Target, a bacterial phosphoribosylpyrophosphate synthetase (possibly one domain of it): MSIHAYRTVAEAVRALEQRGFTANFELIGKTFRAVESGKTFAPGDLTIVEHHRFEGASDPEELAVVYAIQAKDGTRGTLVDAYGVYANPDLSAFLKDVSIQEDRAA

Starting design, an 85-residue minibinder: NRVSRRKLVRIVRKFLKKIKKEVKKVKISPEQVGKYSRFLNLKTRAEMYLLELEDSEEDTVPEKKAKKIMKTLKLLYEAYIELAQ

Predicted structure:
């Protein structure tokens, strides 16, 4: 198993929030937005800084992924989605065009 | 201006326990995956708030924060209702 810094999705979100990823992102339909500001973003505005996948011990609905995302305007936030059978295909399509940061390789 | 932390913890804990039990009864169809994604995102936010509250050493929480938490619970309930339909 790769490095797994957090035990739960909520712990990951809390830790990311403490690191400045405080916006709550969501995708509704094909619109990606920060809930608090209502501001919308195109895939080209965004970079995935990191992501963490979680496996529930007793519940398949707990197959979740959290993304830490930074926007060009300086907004930093998190987005949670399912993976596996409940993954949101609209989010998967949207994220294909989002840049992925590779700074850990350095 | 401030709300009892322990009372708020009890409300959030009870709500999350109930909503997690109820969502297991819902058969989620393929066209509902976006609704489930939103539910999961809101549930995770509420769980994160519970962790913050449980770790706090203060006896009270600012009213503004308590309202934000309660709004998240309201939205989570609404997201569950959309799934259960």
């Amino acid at each position: 198993m790769s490095i797994h810094a957090y035990r739960t999705v909520a712990e990951a979100v809390r830790a990311l929030e403490q690191r400045g990823f405080t916006a709550n992102f969501e995708l509704i339909g094909k619109t990606f937005r920060a809930v608090e500001s209502g501001k919308t973003f195109a895939p080209g505005d965004l970079t995935i800084v990191e992501h963490h996948r979680f496996e529930g011990a007793s519940d398949p609905e707990e197959l979740a992924v959290v993304y830490a995302i930074q926007a060009k305007d300086g907004t930093r936030g998190t987005l949670v989605d399912a993976y596996g059978v409940y993954a949101n295909p609209d989010l998967s399509a949207f994220l294909k065009d989002v840049s992925i940061q590779e700074d850990r390789a350095a | 201006n401030r709300v009892s932390r322990r009372k708020l913890v009890r409300i959030v804990r009870k709500f999350l326990k109930k909503i997690k039990k109820e969502v297991k009864k819902v058969k989620i169809s393929p066209e509902q995956v976006g609704k489930y994604s939103r539910f999961l995102n809101l549930k995770t936010r509420a769980e994160m708030y519970l962790l913050e509250l449980e770790d706090s050493e203060e006896d009270t929480v600012p009213e503004k924060k308590a309202k934000k938490i309660m709004k998240t619970l309201k939205l989570l309930y609404e997201a569950y209702i959309e799934l259960a339909q």

The site on the target spans a helix running through Val9 to Glu17, strands containing Asn24 to Ile28 and Thr78 to Ala82, and a loop around Tyr86. The binder lies across it mainly with its second helix. Every structure and binding effect described here comes from computation, not experiment.

Each step applies a pair of mutations to the reference, the best design so far, so an outcome belongs to the pair. Mutations are always in the binder.

## Step 1: positions 36 and 52

With tyrosine 36 to arginine and glutamate 52 to aspartate, the design scores level with the reference. Arg36 gives up packing on target Ala82 and a hydrogen bond to the Glu61 backbone, but forms a salt bridge with Glu61 and still lies against Tyr86. Asp52 pairs with target Arg14 while remaining near the like-charged Glu17. Gains and losses seem to cancel, and the starting design stays the reference.

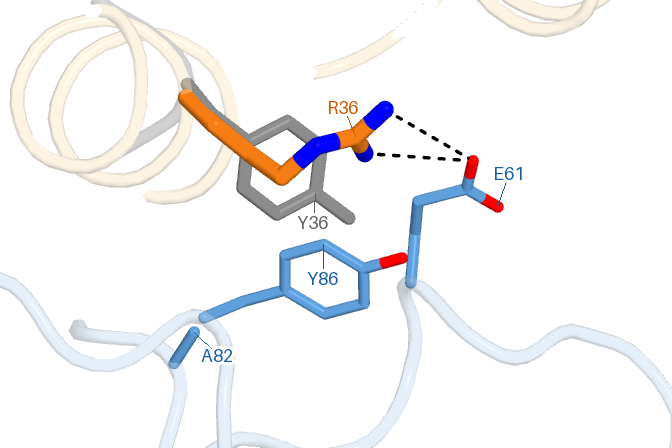
Tyrosine 36 to arginine, with the old side chain in gray, the new one in orange, and target Glu61, Ala82 and Tyr86 in blue. Each close-up shows one of several predicted models, with close polar atoms joined by dashes; the discussion ignores those that don't recur across predictions.

## Step 2: positions 45 and 47

Arginine 45 to serine, together with glutamate 47 to aspartate, sharply decreases predicted affinity. Arg45 hydrogen-bonds to target Asn24 and Thr78, whereas serine is too short to hold either. Binder Asn41 also loses its bond to the target's Phe25 backbone. Position 47 only grazes the target in both forms, making the serine the likelier cause.

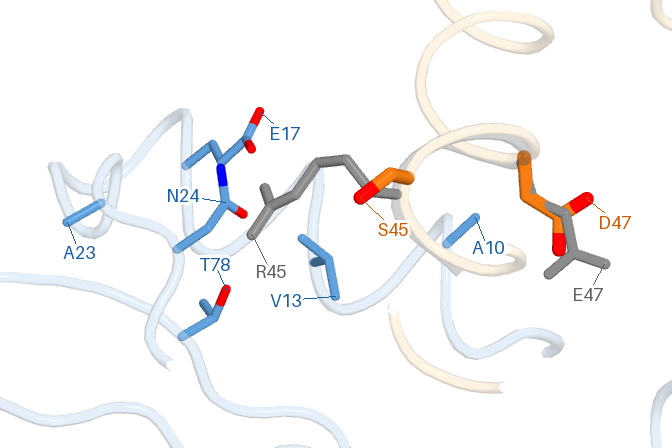
Arginine 45 to serine and glutamate 47 to aspartate, with target Ala10, Asn24 and Thr78.

## Step 3: positions 34 and 45

The design carrying glycine 34 to lysine and arginine 45 to glutamine is predicted to bind more weakly. Lys34 adds a salt bridge to target Asp90, but Gln45 finds no lasting partner, and binder Asn41 again lets go of target Phe25. Polarity alone appears insufficient at 45, which may need both length and positive charge.

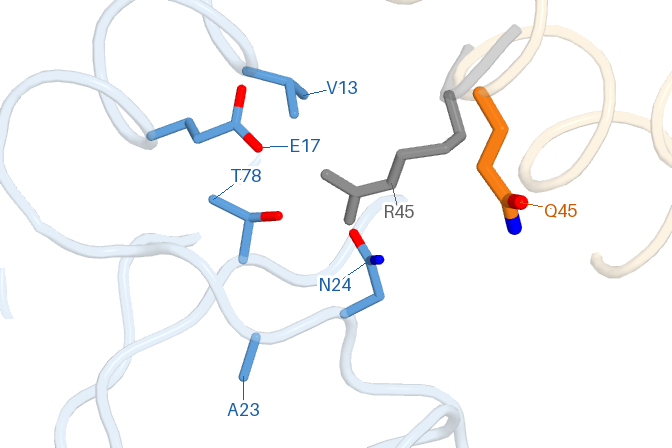
Arginine 45 to glutamine, with target Asn24 and Thr78.

## Step 4: positions 33 and 48

Valine 33 to tyrosine with methionine 48 to alanine scores above the reference. The larger ring of Tyr33 keeps the packing on target Tyr86 and Pro89 and extends it to Val85. Ala48 rests on target Val13, giving up methionine's reach to Arg14 and Glu17. Broader loop coverage may help, as may less bulk between the helices. Both mutations enter the reference.

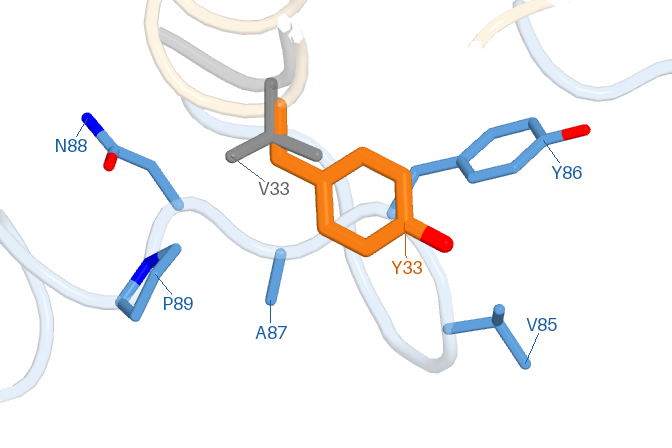
Valine 33 to tyrosine, with target Val85, Tyr86 and Pro89.

## Step 5: positions 40 and 68

Predicted affinity decreases with leucine 40 to lysine and lysine 68 to asparagine. Leu40 sits on a nonpolar patch of target Ala64, Val80 and Ala82. Lysine loses Ala64 and brings a charge to that patch, although it hydrogen-bonds to the target's Glu61 backbone. Asn68, on the third helix, drops the salt bridge to target Glu36. Either loss could matter.

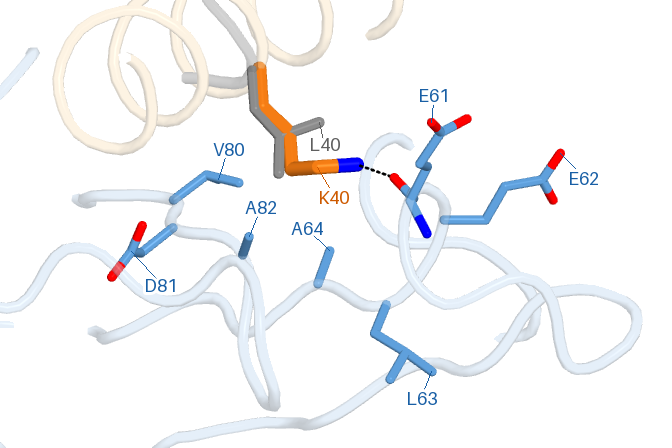
Leucine 40 to lysine, with target Glu61, Ala64, Val80 and Ala82.

## Step 6: positions 24 and 38

Combining lysine 24 to tyrosine with arginine 38 to methionine puts the design far below the reference. Arg38 forms a salt bridge with target Glu26 and packs on the target's Ile28, while neutral methionine merely brushes that strand. Binder position 24 is marginal before and after, so the lost charge pair is the more plausible explanation.

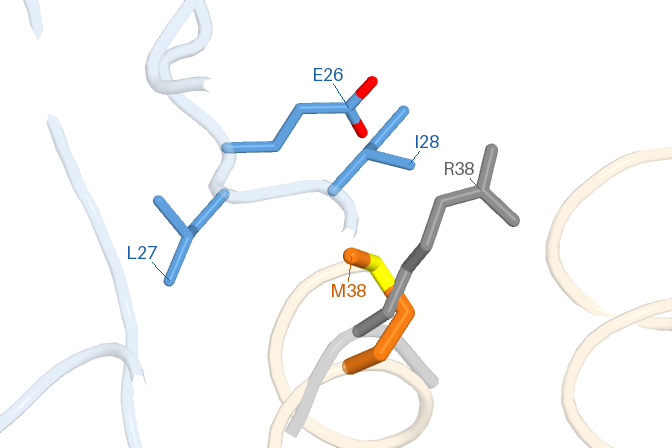
Arginine 38 to methionine, with target Glu26, Leu27 and Ile28.

## Step 7: positions 40 and 44

After leucine 40 to threonine and threonine 44 to leucine, the design is predicted to bind much more weakly. The shorter Thr40 no longer reaches target Ala64 or Val80. Leu44 keeps target Val9 and Val80 but loses Ala10 and Val13, and binder Asn41 loses its bond to target Phe25. Moving bulk from 40 to 44 probably spoils how the helix seats.

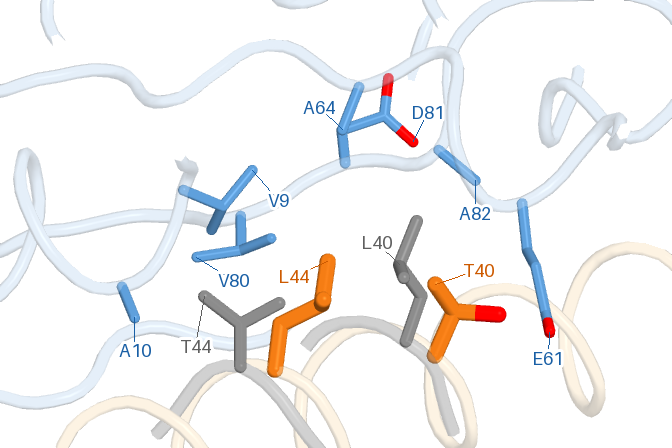
Threonine 44 to leucine and leucine 40 to threonine, with target Val9, Ala10, Ala64, Val80 and Ala82.

## Step 8: positions 20 and 51

Lysine 20 to arginine plus leucine 51 to aspartate scores below the reference. Position 20 has no stable target contact either way. Leu51 covers target Ala10 and Glu11, while Asp51 engages Arg14 instead, and binder Ala48 slips off target Val13. Nonpolar cover seems to suit this spot better than an acid, particularly so near target Glu11.

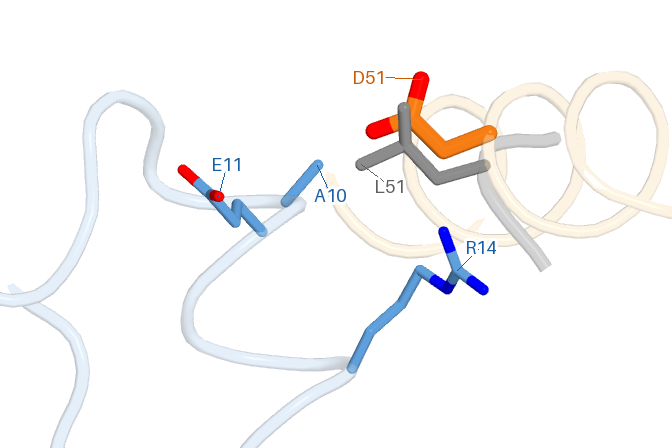
Leucine 51 to aspartate, with target Ala10, Glu11 and Arg14.

## Step 9: positions 42 and 45

Leucine 42 to phenylalanine and arginine 45 to lysine together increase predicted affinity. Leu42 makes no steady contact, but the phenylalanine ring reaches target Glu26 and Val35, and binder Leu75 joins it on Val35. Lys45, still long and positive, keeps the hydrogen bonds to target Asn24 and the backbones of Phe25 and Thr78. The added packing is a plausible source of the gain, though neither mutation is tested alone. This design becomes the reference.

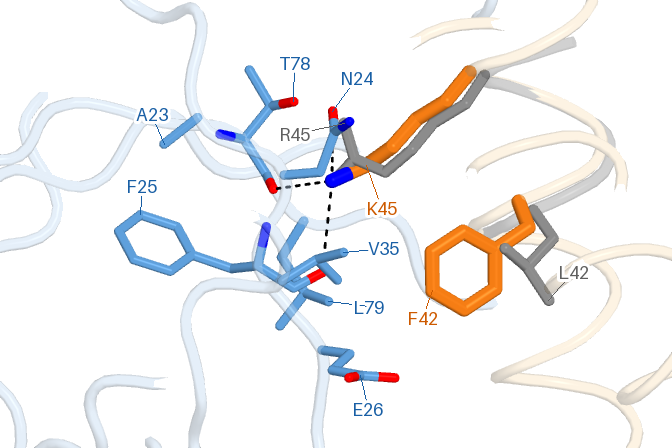
Arginine 45 to lysine and leucine 42 to phenylalanine, with target Asn24, Phe25, Glu26, Val35 and Thr78.

## Step 10: positions 42 and 51

With phenylalanine 42 to methionine and leucine 51 to asparagine, the binder is predicted to bind more weakly. Met42 retains target Glu26 but misses Val35, and Asn51 hardly meets the target helix where leucine packs on Ala10 and Glu11. Both mutations thin out the packing, and the result at 51 agrees with the aspartate of step 8.

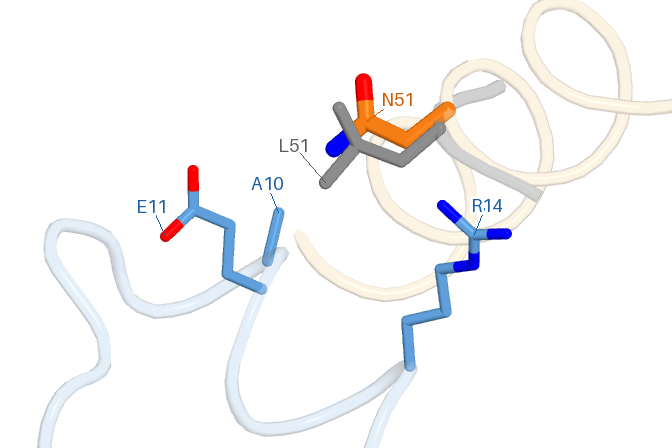
Leucine 51 to asparagine, with target Ala10, Glu11 and Arg14.

## Step 11: positions 41 and 49

A large decrease in predicted affinity follows asparagine 41 to proline and tyrosine 49 to phenylalanine. The Asn41 amide hydrogen-bonds to the backbones of target Phe25 and Val80, tying the binder to both strands. Proline keeps only the Val80 packing and may also distort the helix. Phe49 lacks the hydroxyl that bonds to target Asn24.

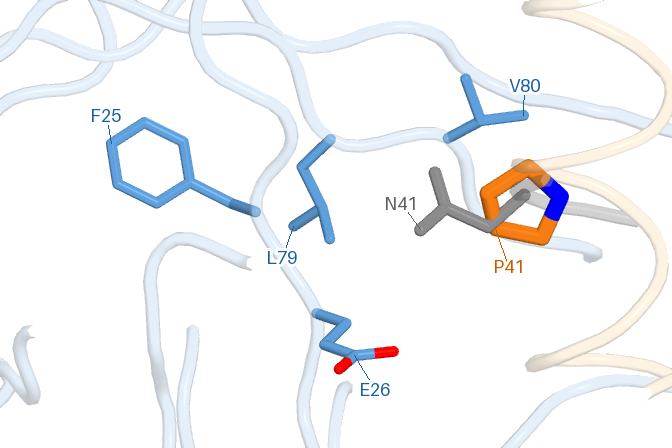
Asparagine 41 to proline, with target Phe25 and Val80.

## Step 12: positions 28 and 75

The pair isoleucine 28 to asparagine and leucine 75 to serine scores far below the reference. Asn28, in the binder's loop, abandons the packing on target Tyr86. Ser75 still touches target Val35, but binder Phe42 loses both Val35 and Glu26. Leu75 may therefore help hold that ring in position.

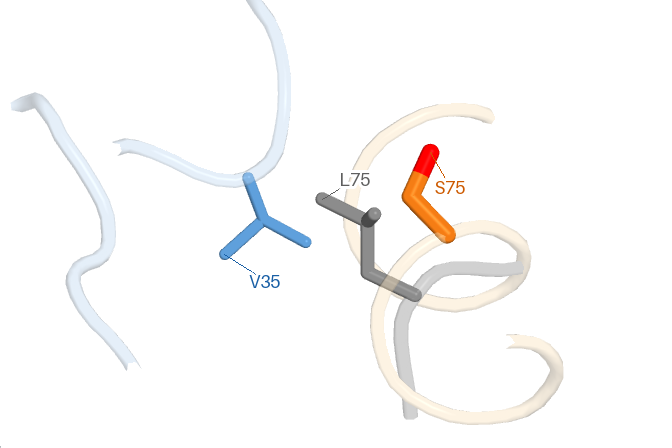
Leucine 75 to serine, with target Val35 and the old binder laid onto the new pose.

## Step 13: positions 28 and 44

Isoleucine 28 to arginine with threonine 44 to asparagine leaves predicted affinity about unchanged. Arg28 preserves the packing on target Tyr86, presumably through its long carbon chain, and adds a salt bridge to Glu61. Asn44 keeps target Val9 but loses Ala10 and Val80. The effects may offset each other, and the reference stays as it is.

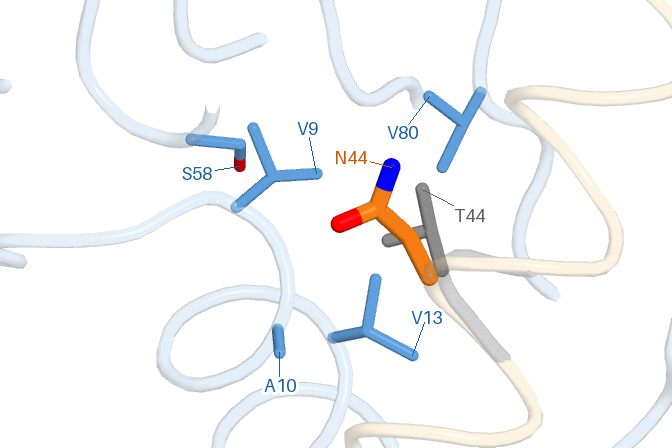
Threonine 44 to asparagine, with target Val9, Ala10 and Val80.

## Step 14: positions 36 and 55

Tyrosine 36 to asparagine and aspartate 55 to lysine give a design predicted to bind more weakly. Asn36 only skims target Ala82 and Tyr86, which the ring covers. Lys55 turns a salt bridge with target Arg14 into a meeting of positive charges. Lost packing and repulsion could both contribute.

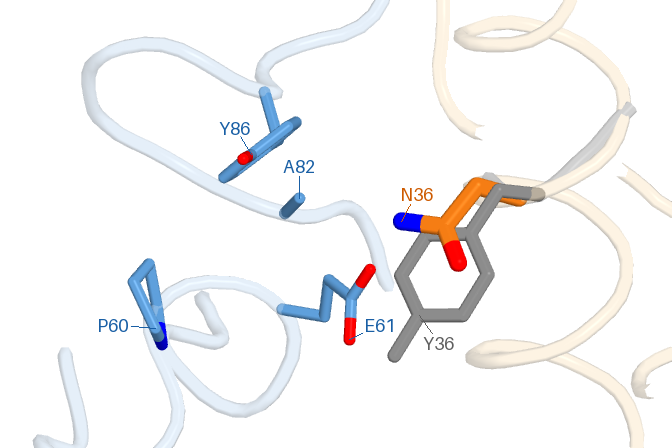
Tyrosine 36 to asparagine, with target Ala82 and Tyr86.

## Step 15: positions 48 and 71

Predicted affinity decreases steeply with alanine 48 to threonine and lysine 71 to isoleucine. Thr48 keeps the packing on target Val13 and Arg14 and adds a bond to the Ala10 backbone, so its own contacts do not explain the drop. Elsewhere, Ile71 and binder Leu75 both come off target Val35, and binder Lys45 loses its bond to target Phe25.

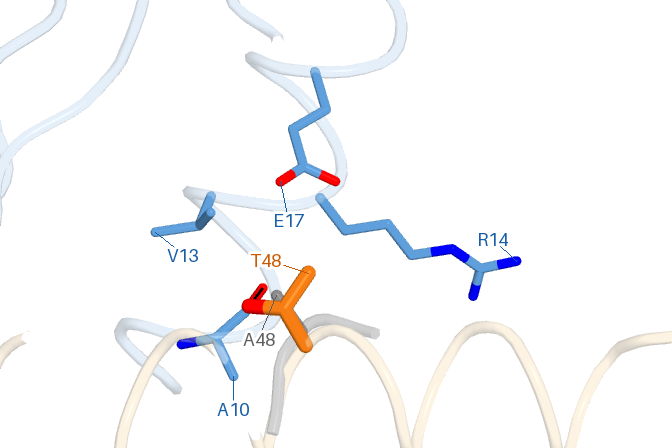
Alanine 48 to threonine, with target Ala10, Val13 and Arg14.

## Step 16: positions 41 and 48

The variant with asparagine 41 to methionine and alanine 48 to leucine scores far below the reference. Met41 cannot make the bonds to the target's Phe25 and Val80 backbones and lies against Glu26 and Val35 instead. Leu48 loses target Val13, and binder Leu40 loses target Val80. The larger side chains may push the helix out of place.

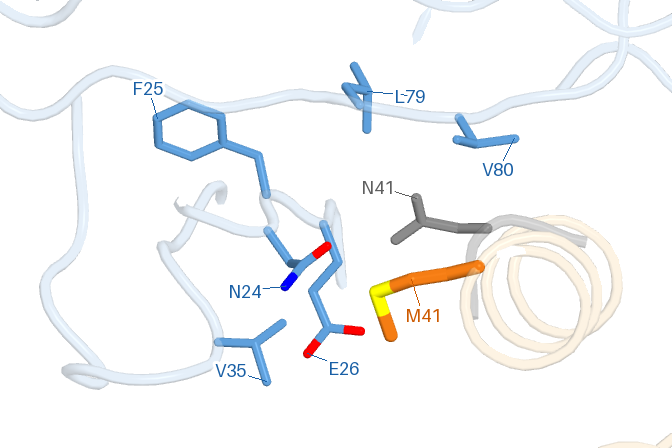
Asparagine 41 to methionine, with target Phe25, Glu26, Val35 and Val80.

## Step 17: positions 41 and 43

Changing asparagine 41 to phenylalanine and lysine 43 to asparagine yields a design predicted to bind far more weakly. Phe41 trades the backbone hydrogen bonds for packing on target Asn24 and Val35, while binder Phe42 loses target Glu26 and Val35. Position 43 has no steady target contact in either form, which points to the missing amide at 41.

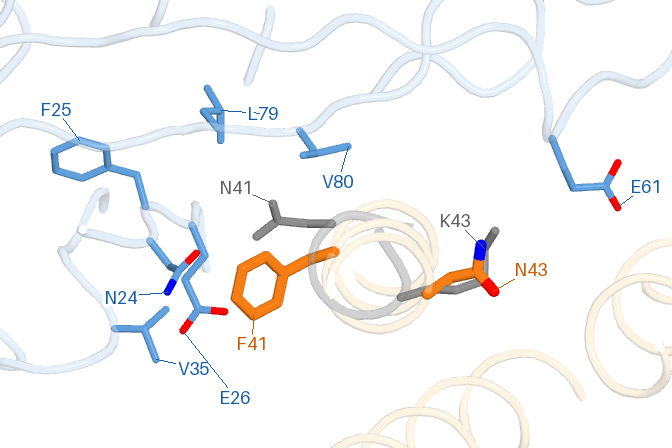
Asparagine 41 to phenylalanine and lysine 43 to asparagine, with target Asn24, Phe25, Val35 and Val80.

## Step 18: positions 48 and 52

With alanine 48 to asparagine and glutamate 52 to tyrosine, predicted affinity decreases greatly. Asn48 adds hydrogen bonds to target Glu17 and the Arg14 backbone, and Tyr52 packs on Arg14 while removing an acid near Glu17. These apparently favorable contacts do not account for the result. Binder Lys45 does lose its bond to target Phe25, hinting at a shifted helix.

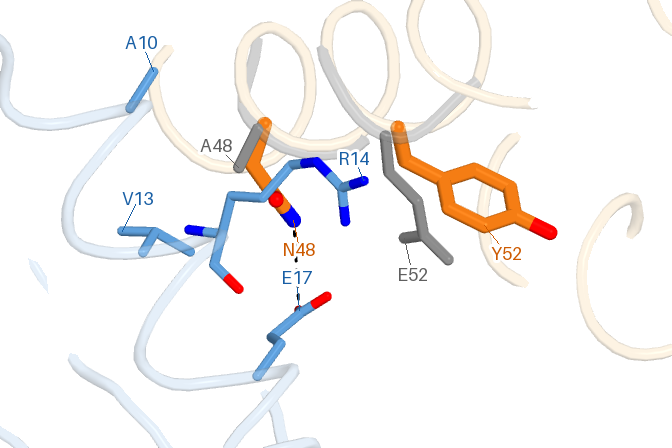
Alanine 48 to asparagine and glutamate 52 to tyrosine, with target Val13, Arg14 and Glu17.

## What the predictions favor

The best design is that of step 9, carrying valine 33 to tyrosine, leucine 42 to phenylalanine, arginine 45 to lysine and methionine 48 to alanine. It scores far above the start, with a confidently modelled interface.

Final sequence: NRVSRRKLVRIVRKFLKKIKKEVKKVKISPEQYGKYSRFLNFKTKAEAYLLELEDSEEDTVPEKKAKKIMKTLKLLYEAYIELAQ

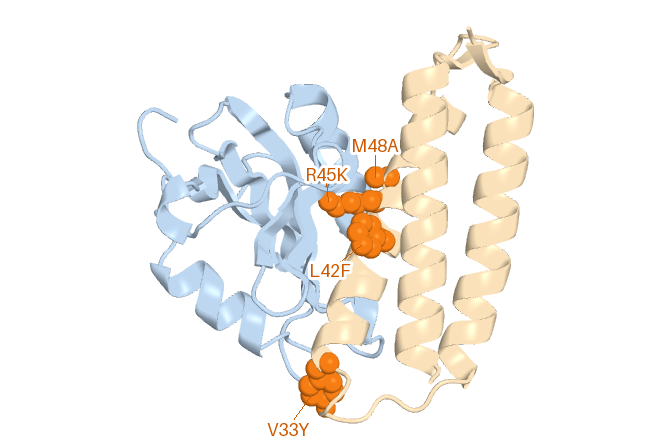
The final complex, with the target in pale blue, the binder in pale orange and side chains that differ from the start as orange spheres.

At the center, the predictions favor Asn41 bonding to the target's Phe25 and Val80 backbones, and a long, positive side chain at 45 reaching target Asn24 and Thr78. Charge pairs flank this core: binder Arg38, Asp55 and Lys68 meet target Glu26, Arg14 and Glu36, respectively.

For packing, they favor leucine at 40 over target Val80 and Ala82, leucine at 51 over target Ala10, and Phe42, Lys71 and Leu75 around target Val35. Target Tyr86 is well covered by binder Ile28, Tyr33 and Tyr36, with arginine tolerated at 28 or 36 in the pairs tried. Compact residues, threonine at 44 and alanine at 48, appear to suit the target helix.

The changes to avoid, on this paired evidence, are replacing Asn41, putting short or neutral residues at 45, removing the flanking charge pairs, making 40, 51 or 75 polar, and enlarging Ala48. New hydrogen bonds or salt bridges at the edges do not rescue predicted affinity when the central bonds to the target's strands are lost.